The target is an RNA-binding S4 domain-containing protein from Alphaproteobacteria: MTDTPTLRLDVWLWRTRFFKTRALSGTYIRKRGVRLTRNGQTRRVNKPGTAICVGDVVTLARGAHIRTVEVLDLGTRRGPAEEAAAMYTTLETDT

The starting binder is an antibody Fv: VH: EVQLLESGGGLVQPGGSLRLSCAASGFKVSKARMSWVRQAPGKGLEWVSSIKEDRDYKYYADSVKGRFTISRDNSKNTLYLQMNSLRAEDTAVYYCARLFLFDLAGLRPIQVWGQGTTVTVSS VL: QAVLTQPASLSASPGASASLTCTLRSGISVGSKLVYWYQQKPGSPPQYLLRYYSDSNKQQGSGVPSRFSGSKDASANAGILLISGLQSEDEADYYCMILHGTSIVFGGGTKLTVL

Structure prediction before any mutation:
Amino acid sequence: MTDTPTLRLDVWLWRTRFFKTRALSGTYIRKRGVRLTRNGQTRRVNKPGTAICVGDVVTLARGAHIRTVEVLDLGTRRGPAEEAAAMYTTLETDT
Amino acid sequence: EVQLLESGGGLVQPGGSLRLSCAASGFKVSKARMSWVRQAPGKGLEWVSSIKEDRDYKYYADSVKGRFTISRDNSKNTLYLQMNSLRAEDTAVYYCARLFLFDLAGLRPIQVWGQGTTVTVSS
Amino acid sequence: QAVLTQPASLSASPGASASLTCTLRSGISVGSKLVYWYQQKPGSPPQYLLRYYSDSNKQQGSGVPSRFSGSKDASANAGILLISGLQSEDEADYYCMILHGTSIVFGGGTKLTVL
């Protein structure tokens, strides 16, 4: 029995409003890739259907800037901006 | 080195107002999801409010919506909680916290809490 | 019904194990939630212990002994904090926490007594 809920990376990046459409999200993942950190292990992923879990750290480029975010919630829909923003927190090196 | 220091607590009458401050050092509040959490005497922890990093999305517990306002001043690296229309049930120690900090160098979550500031609402 | 329910108190002997439960309200699945745990001693702010989503997705807080661990009981819809090899200094209040929608929710807390 699968014991851990997951969501496709392309869907999550769309739900969180990092991308306007799921198609743009999928294209970005295939072309540029995304870094996924789980349990202290970081890997580069290029498949839009990559499974993502709550607690994962996702790193992607937005324009000229690198964004690193922690997944706090997988969500159920692409809702209003406030709901979308609550699903993650932005990380940066604090040391 | 990373610290949060609350201030502004005190004794206030019901219906009154108070502004709490939380001075941060060792990180920028503009880049952190910051929260206020309170604890009434002899009771458990209760989340009060949070403010999103990078954008000023603000989230409130139902018990304080319309009465409390979270804000920050990035030039002073300080988080605020404006409390209006205070009630006896708002009596608590108020903690400032960074609950969603992930140490990328150590690849582990850490959290920062202040020592708290006490608010007493009584006539 | 409260979003998170914890028993008010629990007692256990030194050297034994304590299993602290955090039960989610019907309609919220523990499987979809990252469950955070905190220890609080009198006169001090809470201290973060660990967070648990699954065995492949969990993190210990800095300096927290490995005898503290998280798990979930899906049939009870509960997060679990297990403390093994109980020591007298483990006597404290313990809180669970989740994100729920746009809100942060704490459980009511469990007072652990080590006798």
């Amino acid at each position: 029995m699968t014991d851990t809920p997951t969501l496709r990376l392309d869907v999550w990046l769309w739900r969180t409003r990092f991308f306007k459409t799921r198609a743009l999200s999928g294209t970005y993942i295939r072309k540029r890739g995304v870094r996924l950190t789980r349990n202290g292990q970081t890997r580069r992923v290029n498949k839009p259907g990559t499974a993502i879990c709550v607690g994962d750290v996702v790193t992607l480029a937005r324009g000229a800037h690198i964004r690193t975010v922690e997944v706090l919630d997988l969500g159920t829909r692409r809702g209003p901006a406030e709901e979308a923003a609550a699903m993650y927190t932005t990380l940066e090196t604090d040391t | 080195e990373v610290q949060l220091l609350e201030s502004g607590g005190g004794l206030v009458q019901p219906g009154g107002s108070l502004r709490l401050s939380c001075a941060a050092s060792g990180f920028k509040v503009s880049k952190a999801r910051m929260s206020w959490v309170r604890q009434a005497p002899g009771k458990g922890l209760e989340w009060v409010s949070s403010i999103k990093e990078d954008r000023d999305y603000k989230y409130y517990a139902d018990s304080v919506k319309g009465r409390f306002t979270i804000s920050r001043d990035n030039s002073k690296n300080t988080l605020y909680l404006q409390m209006n229309s205070l009630r006896a049930e708002d009596t608590a120690v108020y903690y400032c916290a960074r609950l969603f900090l992930f140490d990328l160098a150590g690849l582990r979550p850490i959290q920062v809490w202040g020592q708290g500031t006490t608010v007493t609402v009584s006539s | 019904q409260a979003v998170l329910t914890q028993p008010a108190s629990l007692s256990a002997s030194p050297g034994a194990s304590a299993s602290l439960t955090c039960t989610l309200r019907s309609g919220i699945s523990v499987g979809s939630k990252l469950v955070y745990w905190y220890q609080q001693k009198p006169g001090s702010p809470p201290q973060y212990l660990l967070r648990y989503y699954s065995d492949s997705n969990k993190q210990q807080g800095s300096g927290v002994p490995s005898r503290f661990s998280g798990s979930k009981d899906a049939s009870a819809n509960a997060g679990i904090l297990l403390i093994s090899g109980l020591q007298s200094e483990d006597e404290a209040d313990y809180y669970c926490m989740i994100l729920h929608g746009t809100s942060i929710v704490f459980g009511g807390g469990t007072k652990l007594t080590v006798l």

The site spans target strands carrying Glu70 and Thr89, a helix around Glu82 to Ala86, and loops bearing Pro5, Asn39, Val54, Leu72 and Leu91. VH covers the helix and the stretch after it, while VL reaches Val54, Glu70 and the N-terminus. Binder residues are always marked VH or VL, unmarked ones belong to the target, and numbering is sequential along each chain. Every structure here is modelled, and every binding outcome is a prediction drawn from it rather than a measurement.

VH Leu101, in CDR-H3, makes no consistent contact with the target. Is predicted binding up, down or flat after VH Leu101→Gly?

Up, and this candidate becomes the baseline, the design that further substitutions are made on and compared with. The glycine only grazes Glu70, Thr89 and Leu91, so new contacts hardly explain the gain. Shedding an idle side chain and freeing the backbone may help the loop settle against the target.

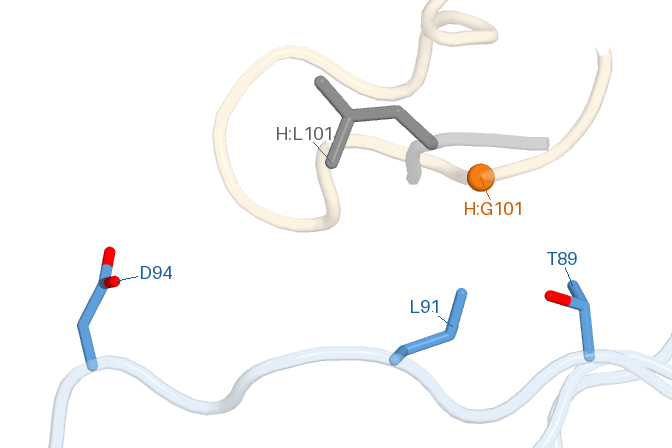
VH Leu101→Gly is shown with the old side chain gray, the new residue orange and target Thr89, Leu91 and Asp94 blue. Here and below, any dashes link polar atoms that lie close in one sampled model; only those that persist from model to model count as bonds in the text.

Further along CDR-H3, VH Leu104 rests against Val57 and Leu91. Is it true that VH Leu104→Gln would leave binding unaffected?

No, predicted binding drops sharply, and the leucine stays. Glutamine gives up both hydrophobic partners and lies against Thr93 instead. A polar amide is probably a poor cover for this nonpolar patch, which offers little to replace its hydrogen bonds with water.

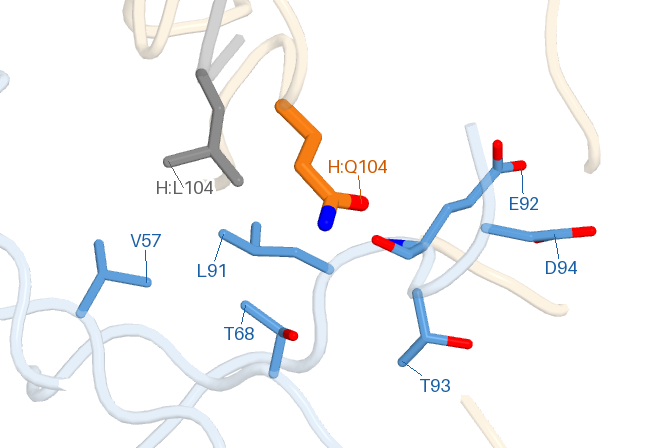
VH Leu104→Gln is shown with target Val57, Thr68, Leu91 and Thr93.

VL Thr102, in CDR-L3, sits against Ala86 on the helix. Is VL Thr102→Ile likely to harm binding?

No, it is predicted to be neutral, and the baseline keeps threonine. Isoleucine merely brushes Glu82, Glu83 and Ala86. Both residues branch at the beta carbon, and neither the hydroxyl nor the extra hydrocarbon seems to matter much here.

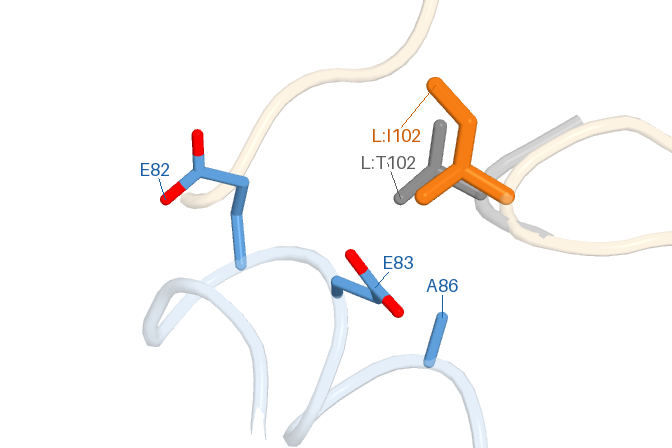
VL Thr102→Ile appears beside target Glu82, Glu83 and Ala86.

VH Phe102, in CDR-H3, leans on Leu91. Does VH Phe102→Leu make the Fv bind better?

Yes, computed binding goes up, and the substitution joins the baseline. Leucine keeps Leu91 and adds contact with Glu70, although VH Leu104 loses Val57 and VH Leu107 loses its packing against Gly40. A smaller, branched side chain may fit between Glu70 and Leu91 better than a flat ring does.

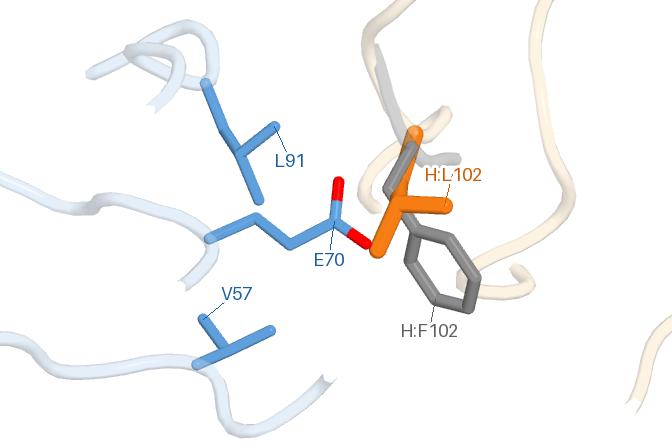
VH Phe102→Leu is drawn with target Val57, Glu70 and Leu91.

VH Gly106, also in CDR-H3, has no regular partner on the target. If we introduce VH Gly106→Asn, does binding go down?

No, it is expected to hold steady, and the baseline is unchanged. Asparagine finds no lasting contact either. The loop apparently has room for a side chain here but gains nothing from this one.

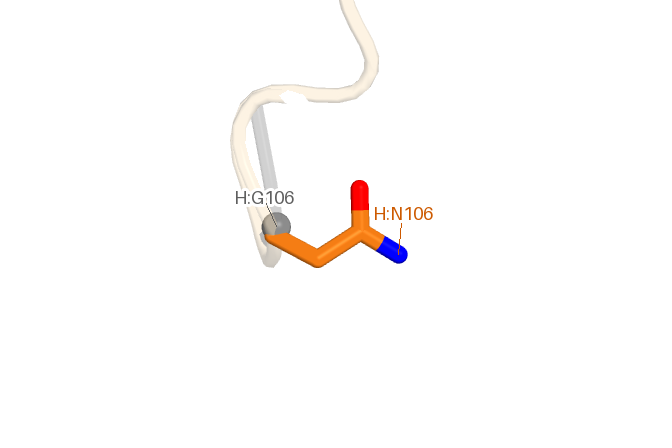
VH Gly106→Asn is shown with no target residue near enough to draw.

VH Pro109 in CDR-H3 has no stable target contact, while in CDR-L1, VL Gly31 skims Pro5 and VL Ser32 skims Pro5 and Val54. Does binding go up, go down or stay flat with VH Pro109→Tyr, VL Gly31→Ala and VL Ser32→Gly together?

Down, by prediction, so none is kept. The tyrosine finds no partner, VL Ala31 settles on Pro5, and VL Gly32 retains the light contacts. VH Leu107 regains Gly40, and hydrogen bonds form from VL Tyr53 to the Pro5 backbone and from the VL Ser56 backbone to Asn39. These gains do not explain the drop. All three substitutions alter backbone freedom, so the cost may lie in loop shape.

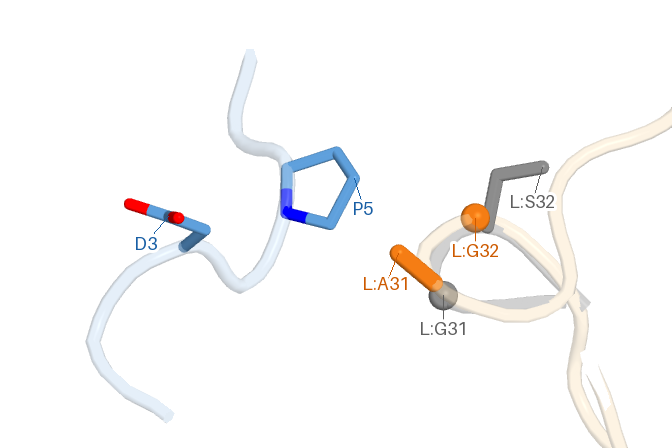
VL Gly31→Ala and VL Ser32→Gly appear with target Asp3 and Pro5.

In CDR-H2, VH Glu53 packs against and hydrogen-bonds to Thr89 and Thr90, and VH Tyr57 covers Ala81, Glu82 and Ala85. In CDR-L2, VL Tyr53 lies on Thr4 and Val54. Is it true that VH Glu53→Asn, VH Tyr57→Leu and VL Tyr53→Trp would leave binding unaffected?

No, modelled binding falls, and the baseline stands. Asparagine keeps only a hydrogen bond to the Thr90 backbone, leucine reaches only Glu82, and tryptophan meets Pro5 and Val54. VL Lys33 gains a salt bridge to Asp73, but VH Tyr59 and VL Thr102 both lose Ala86. A thinner hold on the helix and the next strand is a plausible cause, though no substitution is tested alone.

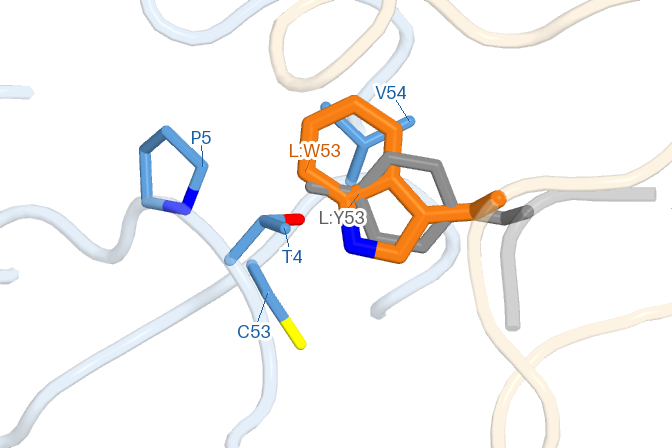
VL Tyr53→Trp is shown among target Thr4, Pro5, Cys53 and Val54.

VL Ser32 makes only glancing contact with Pro5 and Val54. Is VL Ser32→Thr likely to be harmful?

No, the prediction is neutral, and serine remains. Threonine, larger by a methyl group, rests more fully on Pro5, but that small contact appears to be worth little.

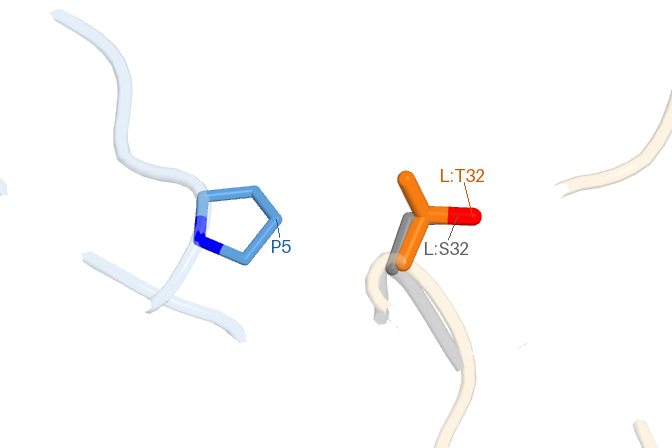
VL Ser32→Thr is drawn next to target Pro5.

VL Arg51, a framework residue, forms a salt bridge with Glu70. Does VL Arg51→Phe improve binding?

No, this candidate is predicted to bind worse and is set aside. Phenylalanine makes no dependable target contact. The likely cost is the lost charge pair, since an uncharged ring cannot compensate the carboxylate of Glu70 as arginine does.

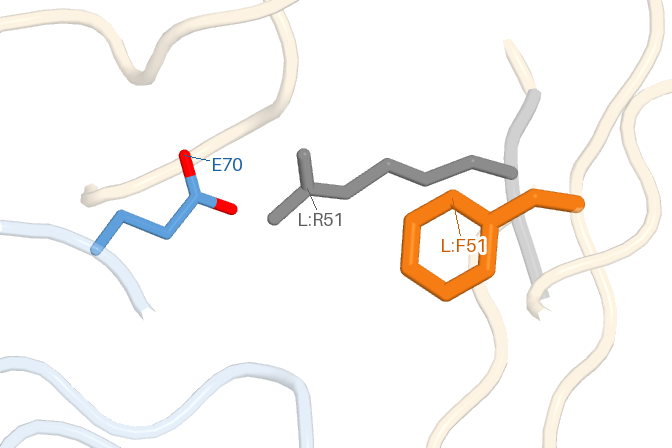
VL Arg51→Phe is shown with target Glu70.

VL Ser56, in CDR-L2, just reaches Asn39 in the baseline. If we introduce VL Ser56→Pro, does binding go down?

No, computed binding holds steady, and serine is retained. Proline touches Asn39 just as lightly, which suggests that the hydroxyl is dispensable and the loop tolerates a stiffer backbone here.

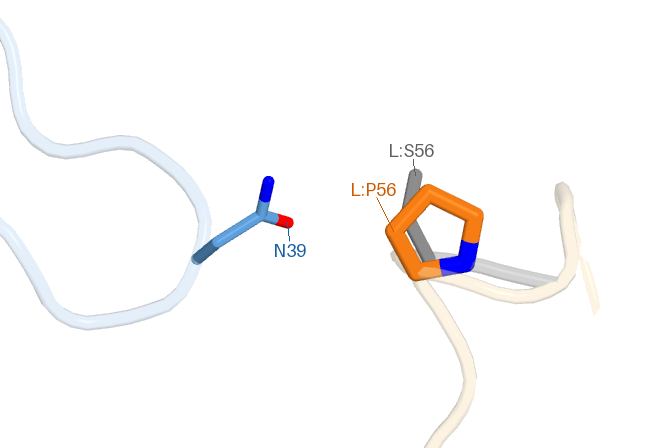
VL Ser56→Pro appears beside target Asn39.

VH Lys52, in CDR-H2, lies along Ala85 and Tyr88 and hydrogen-bonds to the Tyr88 backbone. VH Leu102 contacts Glu70 and Leu91, and VL Ser32 grazes Pro5 and Val54. Is binding up, down or flat after VH Lys52→Val, VH Leu102→Tyr and VL Ser32→Tyr?

Down in the model, so the baseline holds. Valine loses the hydrogen bond and scarcely reaches Ala85, VH Tyr102 keeps only Leu91, and VL Tyr32 rests on Pro5. Elsewhere, VH Asp54 gains a hydrogen bond to Tyr88, VH Leu104 regains Val57 and VH Leu107 regains Gly40. Losing lysine's reach or putting a ring back at VH 102 could outweigh these additions, but the effects cannot be separated.

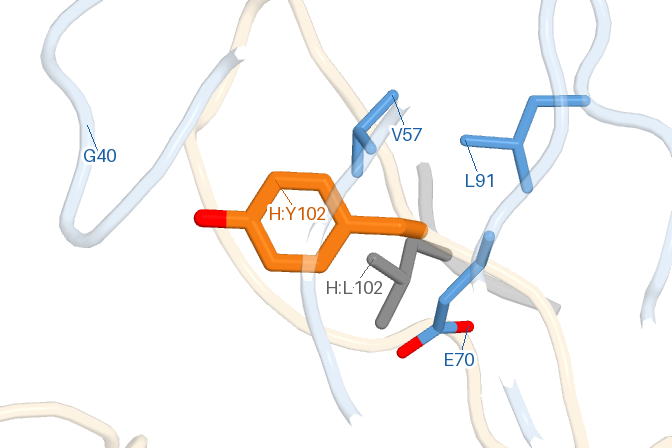
VH Leu102→Tyr is drawn with target Gly40, Val57, Glu70 and Leu91.

VH Leu107, in CDR-H3, has only a faint contact with Thr37. Is it true that VH Leu107→Ser would leave binding unaffected?

No, binding is expected to drop, and leucine stays. Serine brushes Gly40, while hydrogen bonds return between VL Tyr53 and the Pro5 backbone and between the VL Ser56 backbone and Asn39. The contacts do not account for the loss. Leucine's bulk may support the loop or shelter the neighbouring interface from water.

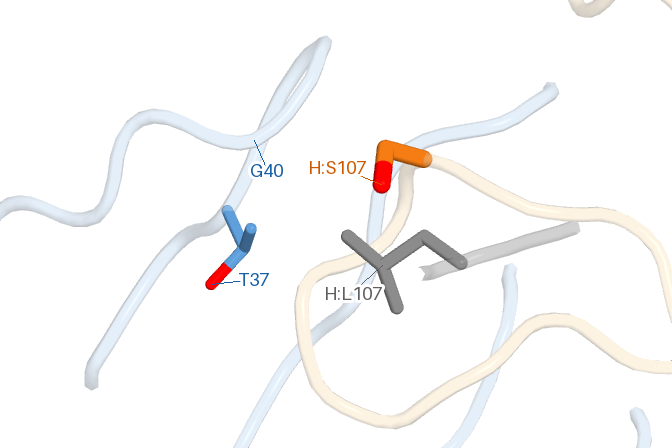
VH Leu107→Ser is shown near target Thr37 and Gly40.

VH Arg33 in CDR-H1 skims Ala86, VL Leu34 in CDR-L1 presses on Val54, and VL Asn57 in CDR-L2 hydrogen-bonds to the Val54 backbone. Are VH Arg33→Glu, VL Leu34→Met and VL Asn57→Leu together likely to be harmful?

No, they are predicted to be beneficial, and all three enter the baseline. Glutamate lightly touches Leu72, Tyr88 and Thr89, methionine keeps Val54, and leucine trades the hydrogen bond for packing against Arg38, Cys53 and Gly55. CDR-H3 also gains a backbone-to-backbone hydrogen bond between VH Ala105 and Gly40, and VH Leu107 settles on Asn39 and Gly40. The Fv may sit better as a whole, but no single substitution can take the credit.

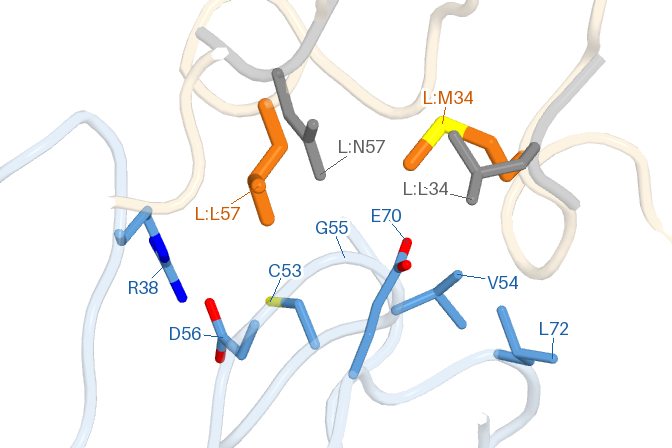
VL Asn57→Leu and VL Leu34→Met appear with target Arg38, Cys53, Val54 and Gly55.

VL Leu57 now lies against Arg38, Cys53 and Gly55. Does VL Leu57→Ala make the Fv bind better?

No, predicted binding stays about the same, and the baseline keeps leucine. Alanine gives up that packing and only grazes Val54. The leucine's contacts therefore seem to add little, and the preceding gain may owe more to the other two substitutions or to removing asparagine.

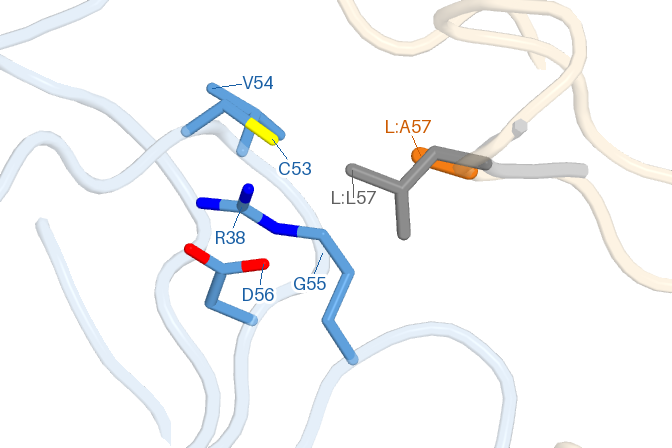
VL Leu57→Ala is drawn with target Arg38, Cys53, Val54 and Gly55.

VH Gly101 brushes Glu70, Thr89 and Leu91, and VH Leu102 sits against Glu70 and Leu91. VL Tyr53 covers Thr4, Cys53 and Val54 and hydrogen-bonds to the Pro5 backbone. If we introduce VH Gly101→Trp, VH Leu102→Tyr and VL Tyr53→Ser, does binding go down?

Yes, computed binding drops, and none is carried forward. Tryptophan hardly reaches Leu91, tyrosine lies on Val57 and Leu91, and serine keeps just a trace of contact with Thr4. VH Glu33 gains a hydrogen bond to Thr89, but VH Ala105 loses its bond to Gly40 and VH Leu107 loses Asn39. Two large rings may displace CDR-H3 while serine leaves the Val54 patch less covered, though their shares are unknown.

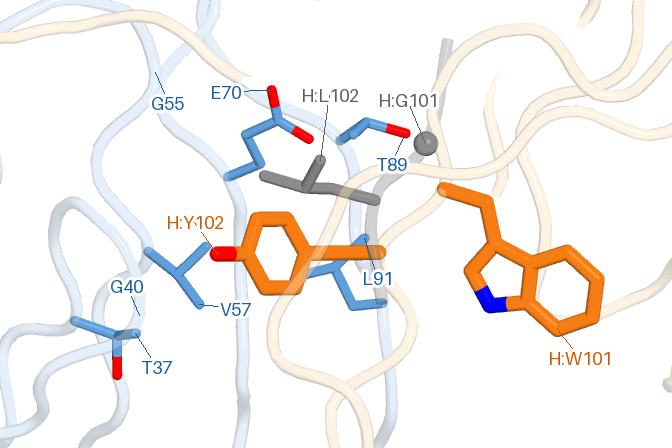
VH Leu102→Tyr and VH Gly101→Trp are shown with target Val57, Glu70, Thr89 and Leu91.

VL Leu99, in CDR-L3, nestles against Leu72. Is binding up, down or flat after VL Leu99→Tyr?

Down, by prediction, so leucine is kept. Tyrosine still contacts Leu72, but VH Phe100 loses Leu72 and Thr89, and VH Lys52 loses its packing against Ala85. The larger ring probably crowds a spot where both chains meet the target, preserving its own contact at the expense of VH.

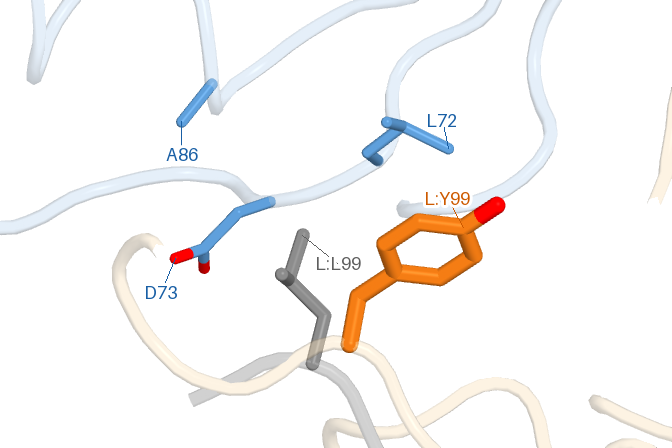
VL Leu99→Tyr appears with target Leu72, Asp73 and Ala86.

The best design carries VH Arg33→Glu, VH Leu101→Gly, VH Phe102→Leu, VL Leu34→Met and VL Asn57→Leu. It is predicted to bind far better than the start, and its interface is modelled with confidence.

Its sequence is: VH: EVQLLESGGGLVQPGGSLRLSCAASGFKVSKAEMSWVRQAPGKGLEWVSSIKEDRDYKYYADSVKGRFTISRDNSKNTLYLQMNSLRAEDTAVYYCARLFGLDLAGLRPIQVWGQGTTVTVSS VL: QAVLTQPASLSASPGASASLTCTLRSGISVGSKMVYWYQQKPGSPPQYLLRYYSDSLKQQGSGVPSRFSGSKDASANAGILLISGLQSEDEADYYCMILHGTSIVFGGGTKLTVL

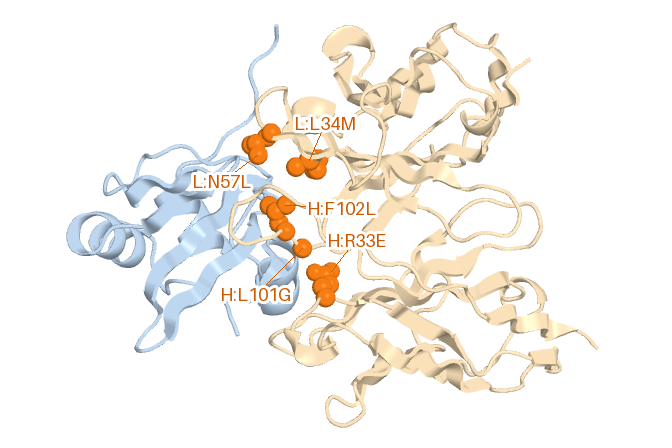
The whole final complex shows the target in pale blue, the binder in pale orange and side chains that differ from the start as orange spheres.

Against this target, the predictions favor a CDR-H3 with glycine at VH 101 and leucines at VH 102 and VH 104 around Leu91, plus VH Leu107 beside Asn39 and Gly40. They also favor a positive partner for Glu70, supplied by VL Arg51, and a modest aliphatic residue at VL 99 that shares Leu72 with VH Phe100.

On evidence from combined substitutions only, they favor long polar side chains at VH Lys52 and VH Glu53 for hydrogen bonds along Tyr88 to Thr90, and tyrosines at VH 57 and VL 53 to cover the helix and the Val54 patch. VH Glu33 and VL Met34 are likewise supported only as part of a group.

The single substitutions tried at VH 106, VL 32, VL 56, VL 57 and VL 102 make little predicted difference. The models disfavor polar replacements for VH Leu107 and especially VH Leu104, loss of the Glu70 salt bridge, and aromatic rings at VH 102 or VL 99.